The target was a dUTP diphosphatase from Pseudomonadota, an enzyme that hydrolyses dUTP and so helps keep uracil out of DNA. Its site was a stretch of strands and flanking loops, with hydrophobic side chains lying among charged ones.

Target sequence: MELKVKKLHPEALLPRYGSEYAGCFDLHALLPETGGARLLPGDSLVVRTGLAFEIPASWSMDVFSRSGHGFKNGVRLANCVGIIDADYRGEVMVKLVNEGKAPLDILHGDRIAQAKLVPAPLVHFVEVEELGETARGEGGFGSTGVSA

Starting binder, a helical minibinder of 64 residues: QFSRDRIRQIATQQASLRDARKYAGEEQAEQYEAMVAQILTPEEQQFMREYVFTREEIAELAKQ

This is the structural model for those sequences.
Amino acid sequence: MELKVKKLHPEALLPRYGSEYAGCFDLHALLPETGGARLLPGDSLVVRTGLAFEIPASWSMDVFSRSGHGFKNGVRLANCVGIIDADYRGEVMVKLVNEGKAPLDILHGDRIAQAKLVPAPLVHFVEVEELGETARGEGGFGSTGVSA
Amino acid sequence: QFSRDRIRQIATQQASLRDARKYAGEEQAEQYEAMVAQILTPEEQQFMREYVFTREEIAELAKQ
């Protein structure tokens, strides 16, 4: 499966899968003029990737925080998950929020988010008065964990 | 008026905006600017519009 990507800046870095079993590809910061930026505790920063994508119809590109940023720094995407629709041709940008206690330096080319293509079939909603029965029924939060 | 850290952040956002306008065009630059406006105070937004950081100033700010 191919994903067409356009560089909007000569120093933009193409996405990469960081390991053999990576579930997402990495997105990198485009900060060529300053070489970096500092994200202070309690602050937000909008970081460009310098990339635009041609996402296939019936797919989305979903953008997530890096686990290292979340676990080690308290840094996350402001919108939690960015959902990029198949018809968007603009630049992918990442808004980071520092909920941690220490500054985070983000250098040009650093990994600032991760993303994946996700199937996004359009559904037709049908209102019903009743739903089919299951063993779980209306149970949740571990209600079926003893017998399956 | 602004701390050194705030000035550095404003300079970073202005540099990114200029790069977007130069390489990606006016529409992408306006989109970036609108997103940045949500994380700056009105006073900071006005400062970013009115003051032009030179390459030397940006390089000096990055030495923190």
């Amino acid at each position: 499966m191919e994903l067409k990507v356009k560089k909007l800046h000569p120093e933009a870095l193409l996405p990469r899968y960081g390991s053999e079993y990576a579930g997402c590809f990495d997105l990198h910061a485009l900060l060529p003029e300053t070489g970096g930026a500092r994200l202070l505790p309690g602050d937000s920063l909008v970081v460009r990737t310098g990339l635009a994508f041609e996402i296939p119809a019936s797919w989305s590109m979903d953008v997530f925080s890096r686990s290292g940023h979340g676990f080690k720094n308290g840094v996350r995407l402001a919108n939690c998950v960015g959902i990029i629709d198949a018809d968007y041709r603009g630049e992918v940008m990442v808004k980071l929020v520092n909920e941690g206690k220490a500054p985070l330096d983000i250098l040009h080319g650093d990994r600032i988010a991760q993303a994946k293509l996700v199937p996004a079939p359009l559904v037709h909603f049908v209102e019903v008065e009743e739903l089919g029965e299951t063993a779980r029924g209306e149970g949740g939060f571990g209600s079926t964990g003893v017998s399956a | 008026q602004f701390s050194r850290d705030r000035i550095r952040q404003i300079a970073t956002q202005q540099a990114s905006l200029r790069d977007a306008r130069k390489y990606a065009g006016e529409e992408q630059a306006e989109q970036y600017e609108a997103m940045v406006a949500q994380i700056l105070t009105p006073e900071e937004q006005q400062f970013m519009r009115e003051y032009v950081f030179t390459r030397e100033e940006i390089a000096e700010l990055a030495k923190q």

All structures and binding outcomes here came from a prediction model, not from measurement. Each step edited the binder and was compared with the parent, the best design up to that point.

## Step 1: Y32Q and I39V

Both edits fell in helix 2. Tyr32 lay against the target's Val46, Arg48 and Met93 and hydrogen-bonded to the Val46 backbone, while Ile39 covered its Ser44, Leu45 and Lys95. The variant ranked worse. It could not be placed reliably, perhaps because both edits removed hydrophobic surface.

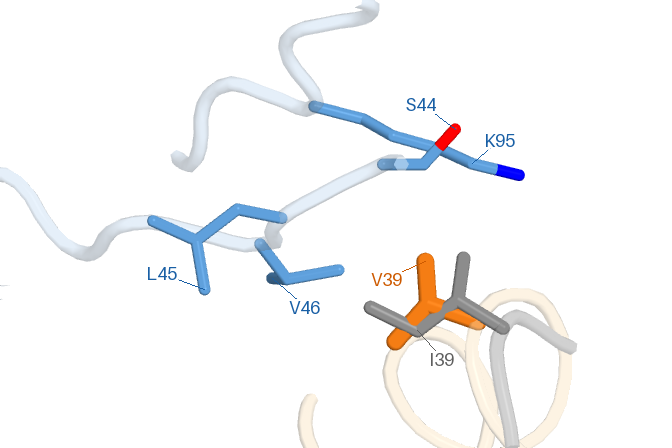
I39V near the target's Ser44, Leu45, Val46 and Lys95, with the old side chain gray, the new one orange and target residues blue. These views use one predicted model apiece and draw its polar contacts as dashes; the description keeps to bonds found in a majority of the models.

## Step 2: A15M and D19N

In helix 1, Ala15 touched the target's Glu33, and Asp19 sat near that same negative charge. The pair was predicted to be deleterious. The binding mode became uncertain, so removing an apparent repulsion was not enough, at least alongside a bulkier residue 15.

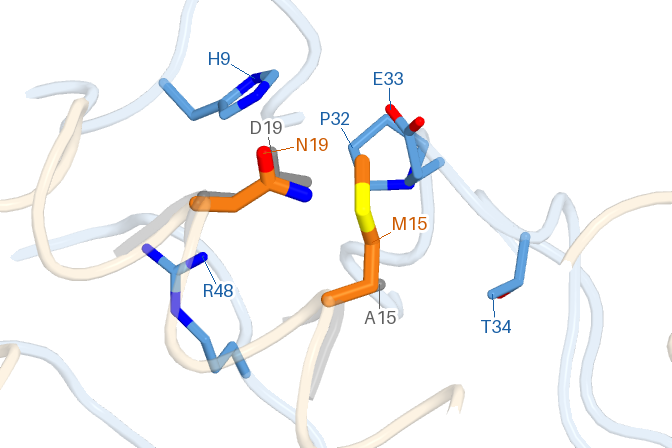
D19N and A15M overlaid on the parent's pose, near the target's His9, Glu33 and Arg48.

## Step 3: T12I and D19P

Thr12 rested on the target's Thr34, with Asp19 again beside Glu33. This design was far inferior by the score. No dependable pose emerged; proline, which disrupts a helix's backbone hydrogen bonds, was the likelier culprit.

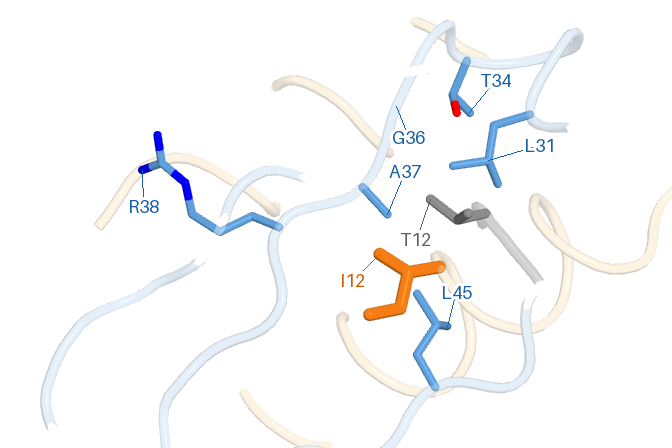
T12I near the target's Thr34, Gly36 and Ala37.

## Step 4: D19K, I58V and Q64I

Besides reversing the charge of Asp19, these edits replaced Ile58 in helix 4, which touched the target's Thr34, and the terminal Gln64, hydrogen-bonded to its Arg38. The result ranked far worse, without a settled pose. Lysine might have suited the target's Glu33 but been repelled by its Arg48.

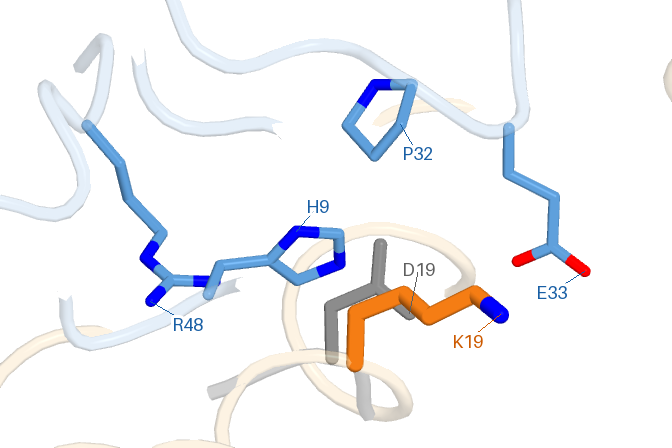
D19K near the target's His9, Glu33 and Arg48.

## Step 5: Q28N and Q38E

In helix 2, Gln28 lay on the target's Gly90 and hydrogen-bonded to its Glu91 backbone, while Gln38 only grazed its Lys95. The variant was far superior by the score and became the parent. Asn28 kept the hydrogen bond and packed on Glu91, and Glu38 formed a salt bridge with Lys95, although the binder's Tyr32 lost its backbone hydrogen bond. A snugger amide and a complementary charge could both have contributed.

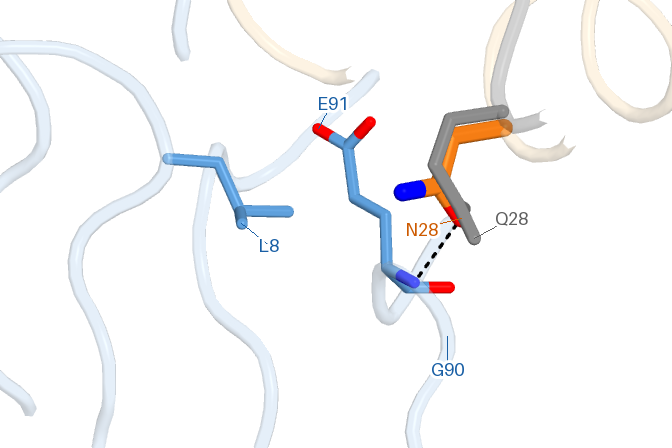
Q28N near the target's Leu8, Gly90 and Glu91.

## Step 6: D19E and N28Q

In the new parent, Asp19 hydrogen-bonded to the target's His9 and paired with its Arg48, and Asn28 held its Glu91. Lengthening both was predicted to be strongly deleterious. Glu19 kept the His9 bond but lost the salt bridge and pressed against Glu33, while Gln28 made only glancing contacts. Short side chains seemed to fit better, though the two effects could not be separated.

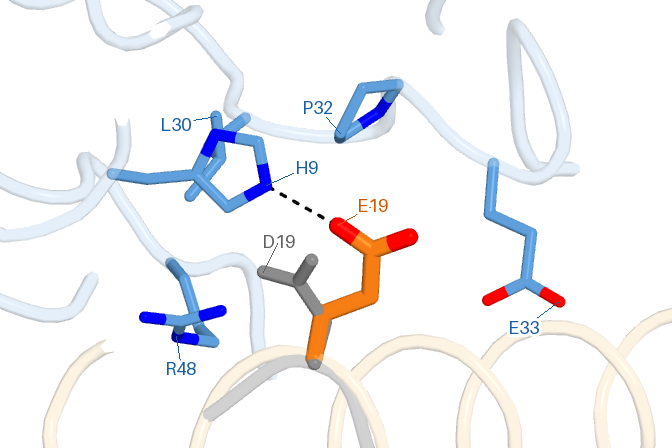
D19E near the target's His9, Glu33 and Arg48.

## Step 7: R18F, A20D and R55M

Arg18 formed a salt bridge with the target's Glu33, which Arg55 brushed, and Ala20 sat against its Arg48. The design ranked far worse. Its placement was unreliable, possibly because it lost positive charge near Glu33 and gained an acid at a close contact.

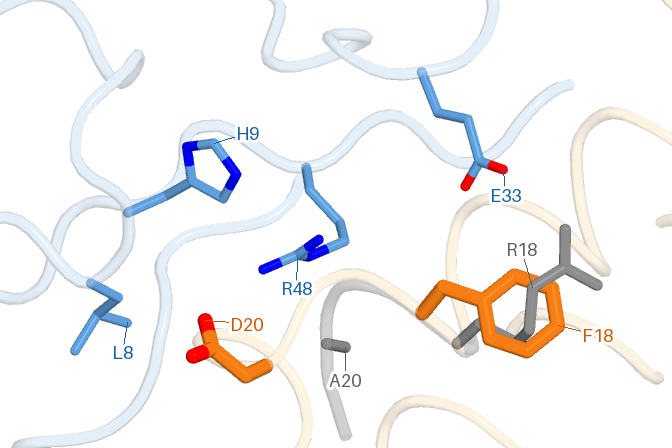
R18F and A20D overlaid on the parent's pose, near the target's Glu33 and Arg48.

## Step 8: D5W and Y23V

Along helix 1, Asp5 touched the target's Leu40, and Tyr23 covered its His9 and Pro10. The prediction was strongly deleterious, with no clear binding mode. Valine may have been too short to replace the ring, or tryptophan too bulky.

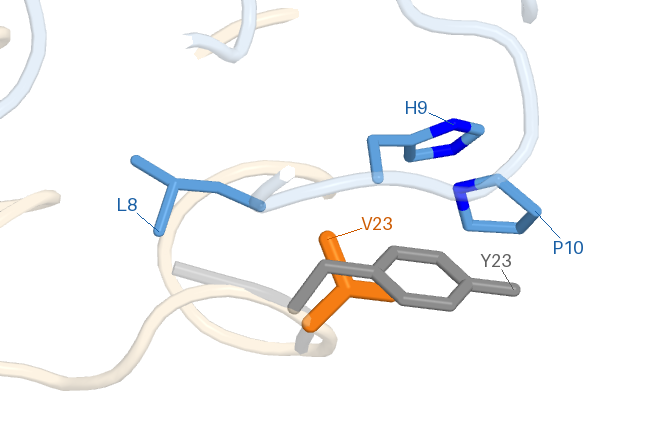
Y23V near the target's Leu8, His9 and Pro10.

## Step 9: D19H and A24V

Asp19 linked the target's His9 and Arg48, and Ala24 touched its Leu8. This variant was inferior by the score. Val24 still met Leu8, but His19 merely packed on His9, and the binder's Arg18 and Ala20 lost their contacts. New hydrogen bonds to the target's Thr34 apparently did not compensate.

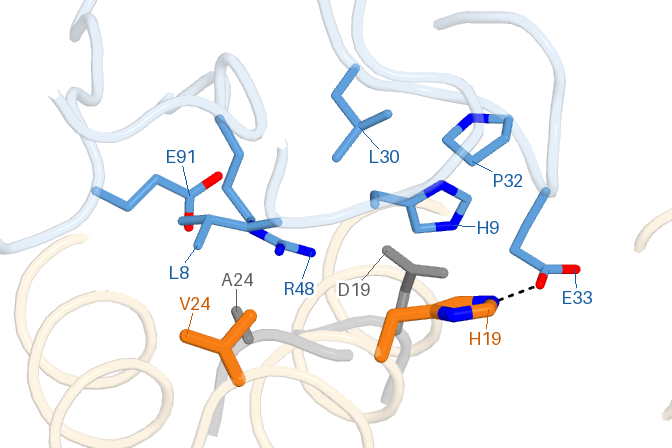
D19H and A24V near the target's Leu8, His9 and Arg48.

## Step 10: R18N and Y32M

Arg18 paired with the target's Glu33, and Tyr32 covered its Val46, Arg48 and Met93. The combination was predicted to be roughly neutral, and the parent stayed. Asn18 made no lasting contact, Met32 covered the same patch, and the binder's Gln13 gained contacts with the target's Leu45 and Val46. Neither the salt bridge nor the aromatic ring appeared indispensable.

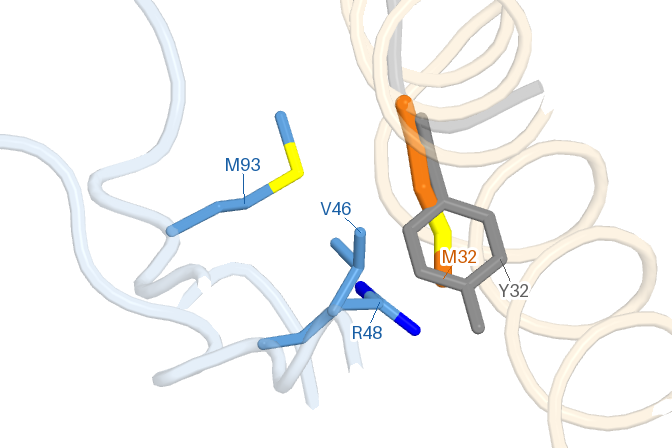
Y32M near the target's Val46, Arg48 and Met93.

## Step 11: S16E and Q64E

Ser16 had a backbone hydrogen bond with the target's Arg48, while Gln64 skimmed its Arg38. The two glutamates ranked far worse. No trustworthy pose resulted; Glu16 may have been too large for so close an approach, despite the arginine nearby.

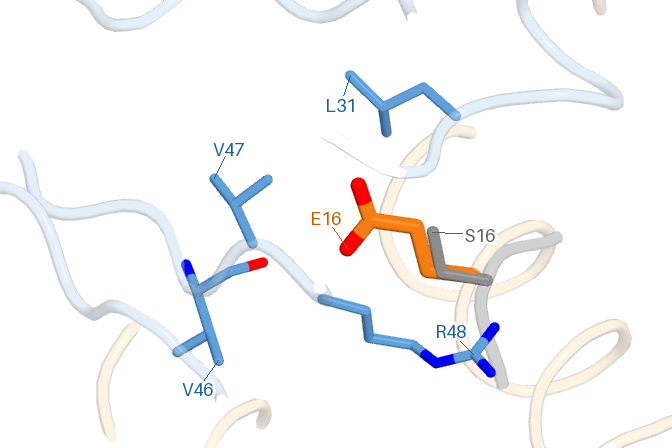
S16E overlaid on the parent's pose, near the target's Leu31, Val46 and Arg48.

## Step 12: Y23L and Q31I

Tyr23 spanned the target's His9 and Pro10, and Gln31 hydrogen-bonded to its Tyr88. By the score, the variant was inferior. Leu23 reached only His9, and Ile31 traded the hydrogen bond for packing on the target's Met93. Either loss could have weakened the predicted hold on these loops.

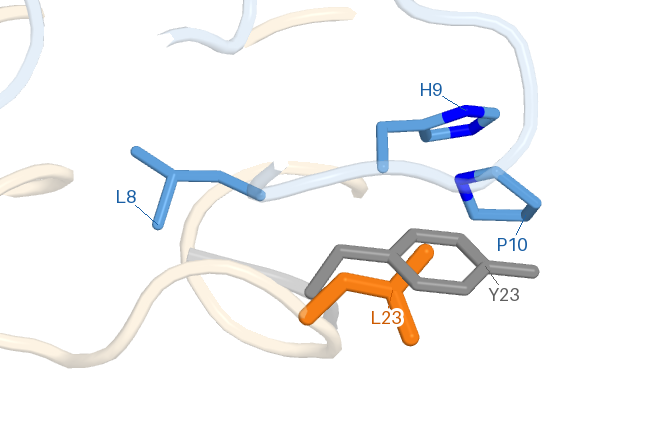
Y23L near the target's Leu8, His9 and Pro10.

## Step 13: A24Q and Q31S

Ala24 sat on the target's Leu8, and Gln31 reached its Tyr88. These edits were predicted to be strongly deleterious, leaving the pose unresolved. Glutamine may have crowded Leu8, while serine was probably too short to reach Tyr88.

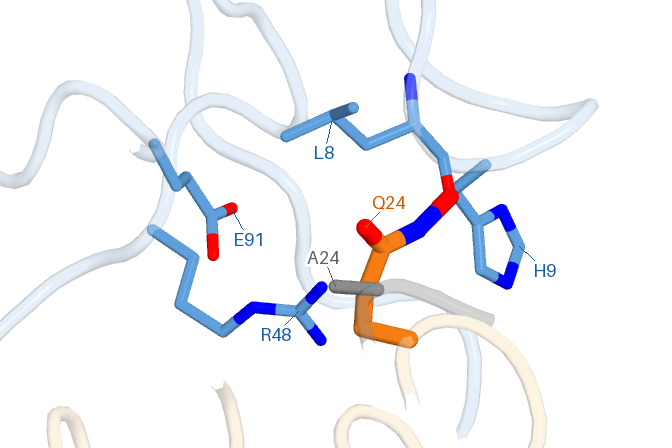
A24Q near the target's Leu8, His9 and Glu91.

## Step 14: M35L and I39F

Met35 packed on the target's Val46 and Met93, and Ile39 on its Ser44, Leu45 and Lys95. The design ranked worse. Leu35 no longer touched Met93, and Phe39 lost Leu45, suggesting that shape mattered here as well as hydrophobicity.

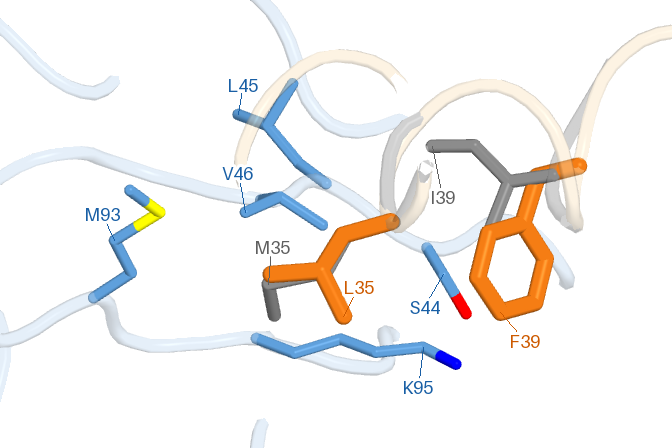
I39F and M35L near the target's Leu45, Val46, Met93 and Lys95.

## Step 15: T12I and Y32F

Thr12 touched the target's Thr34 and Ala37, and Tyr32 lay on its Val46, Arg48 and Met93. The pair was predicted to be beneficial and was carried forward. Ile12 packed on Ala37, and Phe32 kept the ring's contacts, shedding a hydroxyl that may have been costly to bury. The binder's Gln13 also gained a hydrogen bond to the Val46 backbone, and its Arg8 no longer sat near the target's Arg38. Tolerance of Ile12 here pointed further to proline as the problem in step 3.

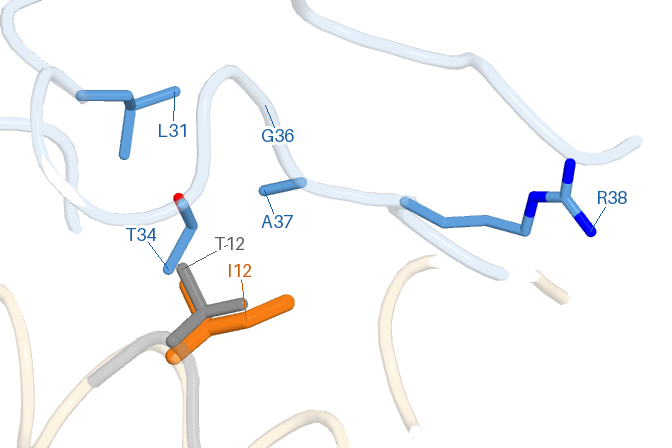
T12I near the target's Leu31, Thr34 and Ala37.

## Step 16: A20K, Y23F and F32L

Ala20 touched the target's Arg48, Tyr23 its His9 and Pro10, and Phe32 the patch around its Val46. The variant proved far inferior by the score and had no convincing pose. Lysine beside Arg48 was a plausible cause, though the other edits could have shared the blame.

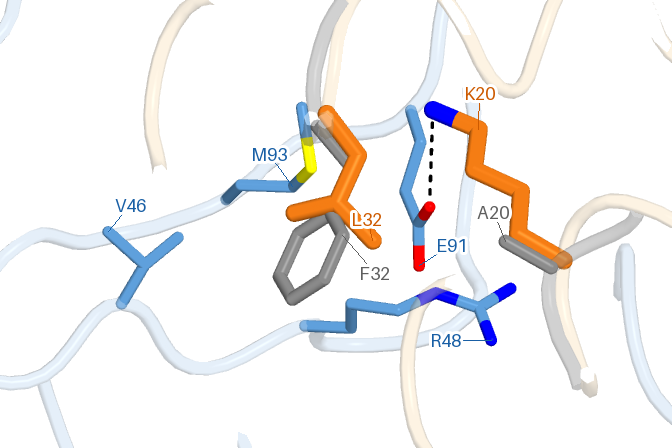
F32L and A20K near the target's Val46, Arg48, Glu91 and Met93.

## Step 17: Q9I, I58T and A62V

Gln9 hydrogen-bonded to the target's Ser44 backbone, while Ile58 and Ala62 just brushed its Thr34 region. This design ranked better and became the parent. Ile9 packed on the target's Asp43, Val62 settled on Thr34, and Thr58 remained marginal. The binder's Gln13 gained packing on Leu45, so added nonpolar contact may have outweighed the lost hydrogen bonds, including that from Asp19 to the target's His9.

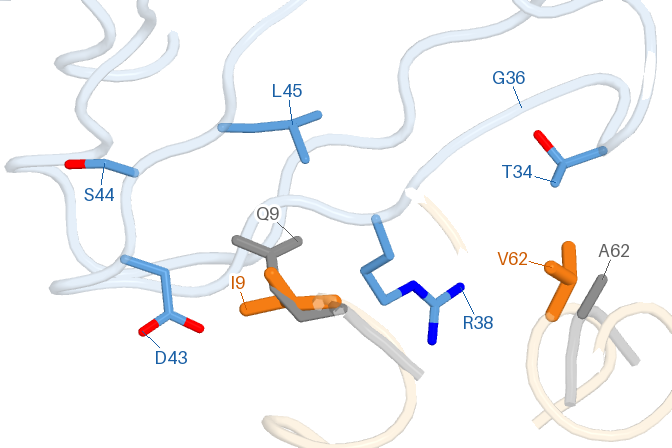
Q9I and A62V near the target's Thr34, Asp43 and Ser44.

## Step 18: A20D and R55S

Ala20 rested on the target's Arg48, and Arg55 lightly touched its Glu33. The edits were predicted to be strongly deleterious. Asp20 made a salt bridge with Arg48 but also approached the target's Glu91, on which the binder's Asn28 stopped packing, and Ser55 made no consistent contact. Repulsion may have outweighed the new bridge, although, as in step 7, Arg55 was lost too.

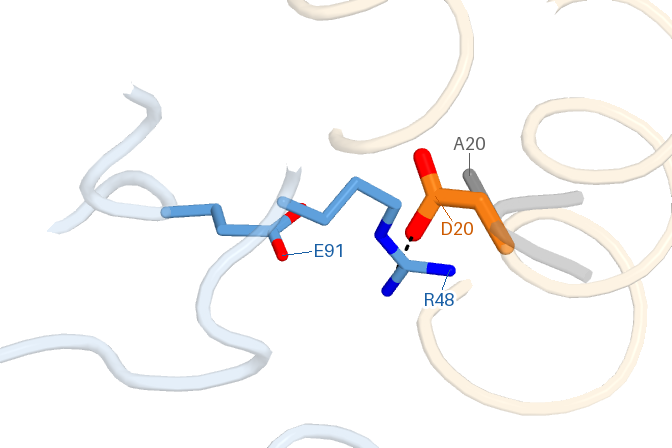
A20D near the target's Arg48 and Glu91.

## What the target favored

The best design came from step 17. It carried Q9I, T12I, Q28N, Y32F, Q38E, I58T and A62V, had a confidently predicted interface, and ranked far better than the start.

Final binder: QFSRDRIRIIAIQQASLRDARKYAGEENAEQFEAMVAEILTPEEQQFMREYVFTREETAELVKQ

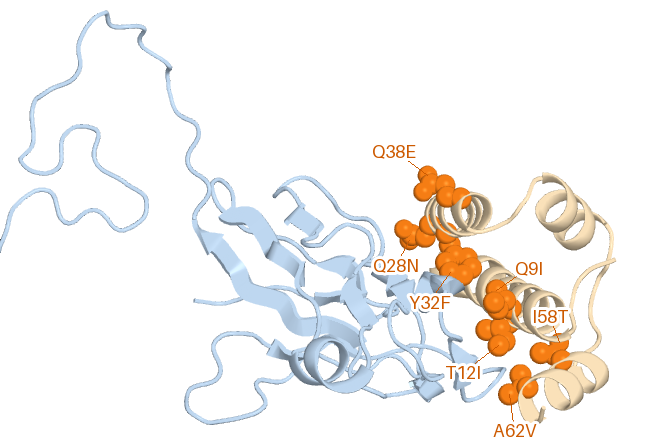
The final complex, with the target pale blue, the binder pale orange and side chains that differ from the start as orange spheres.

Because edits always came in groups, preferences at single positions remained inferences. The predictions favored a hydrophobic helix 2 face, with Phe32, Met35, Val36 and Ile39 over the target's Val46, Met93 and Leu45. Around it they favored well-matched polar groups: Asn28 at the target's Glu91 backbone, Gln31 at its Tyr88 and Glu38 at its Lys95. Branched nonpolar residues suited binder positions 9, 12 and 62, and Tyr23 suited the target's His9 and Pro10.

The predictions disfavored larger or charged replacements for the binder's Ser16, Ala20 and Ala24, proline within helix 1, and trimming Tyr23. Every variant that replaced Asp19 also ranked worse despite its nearness to the target's Glu33, so an apparent charge clash was not, by itself, a reason to edit.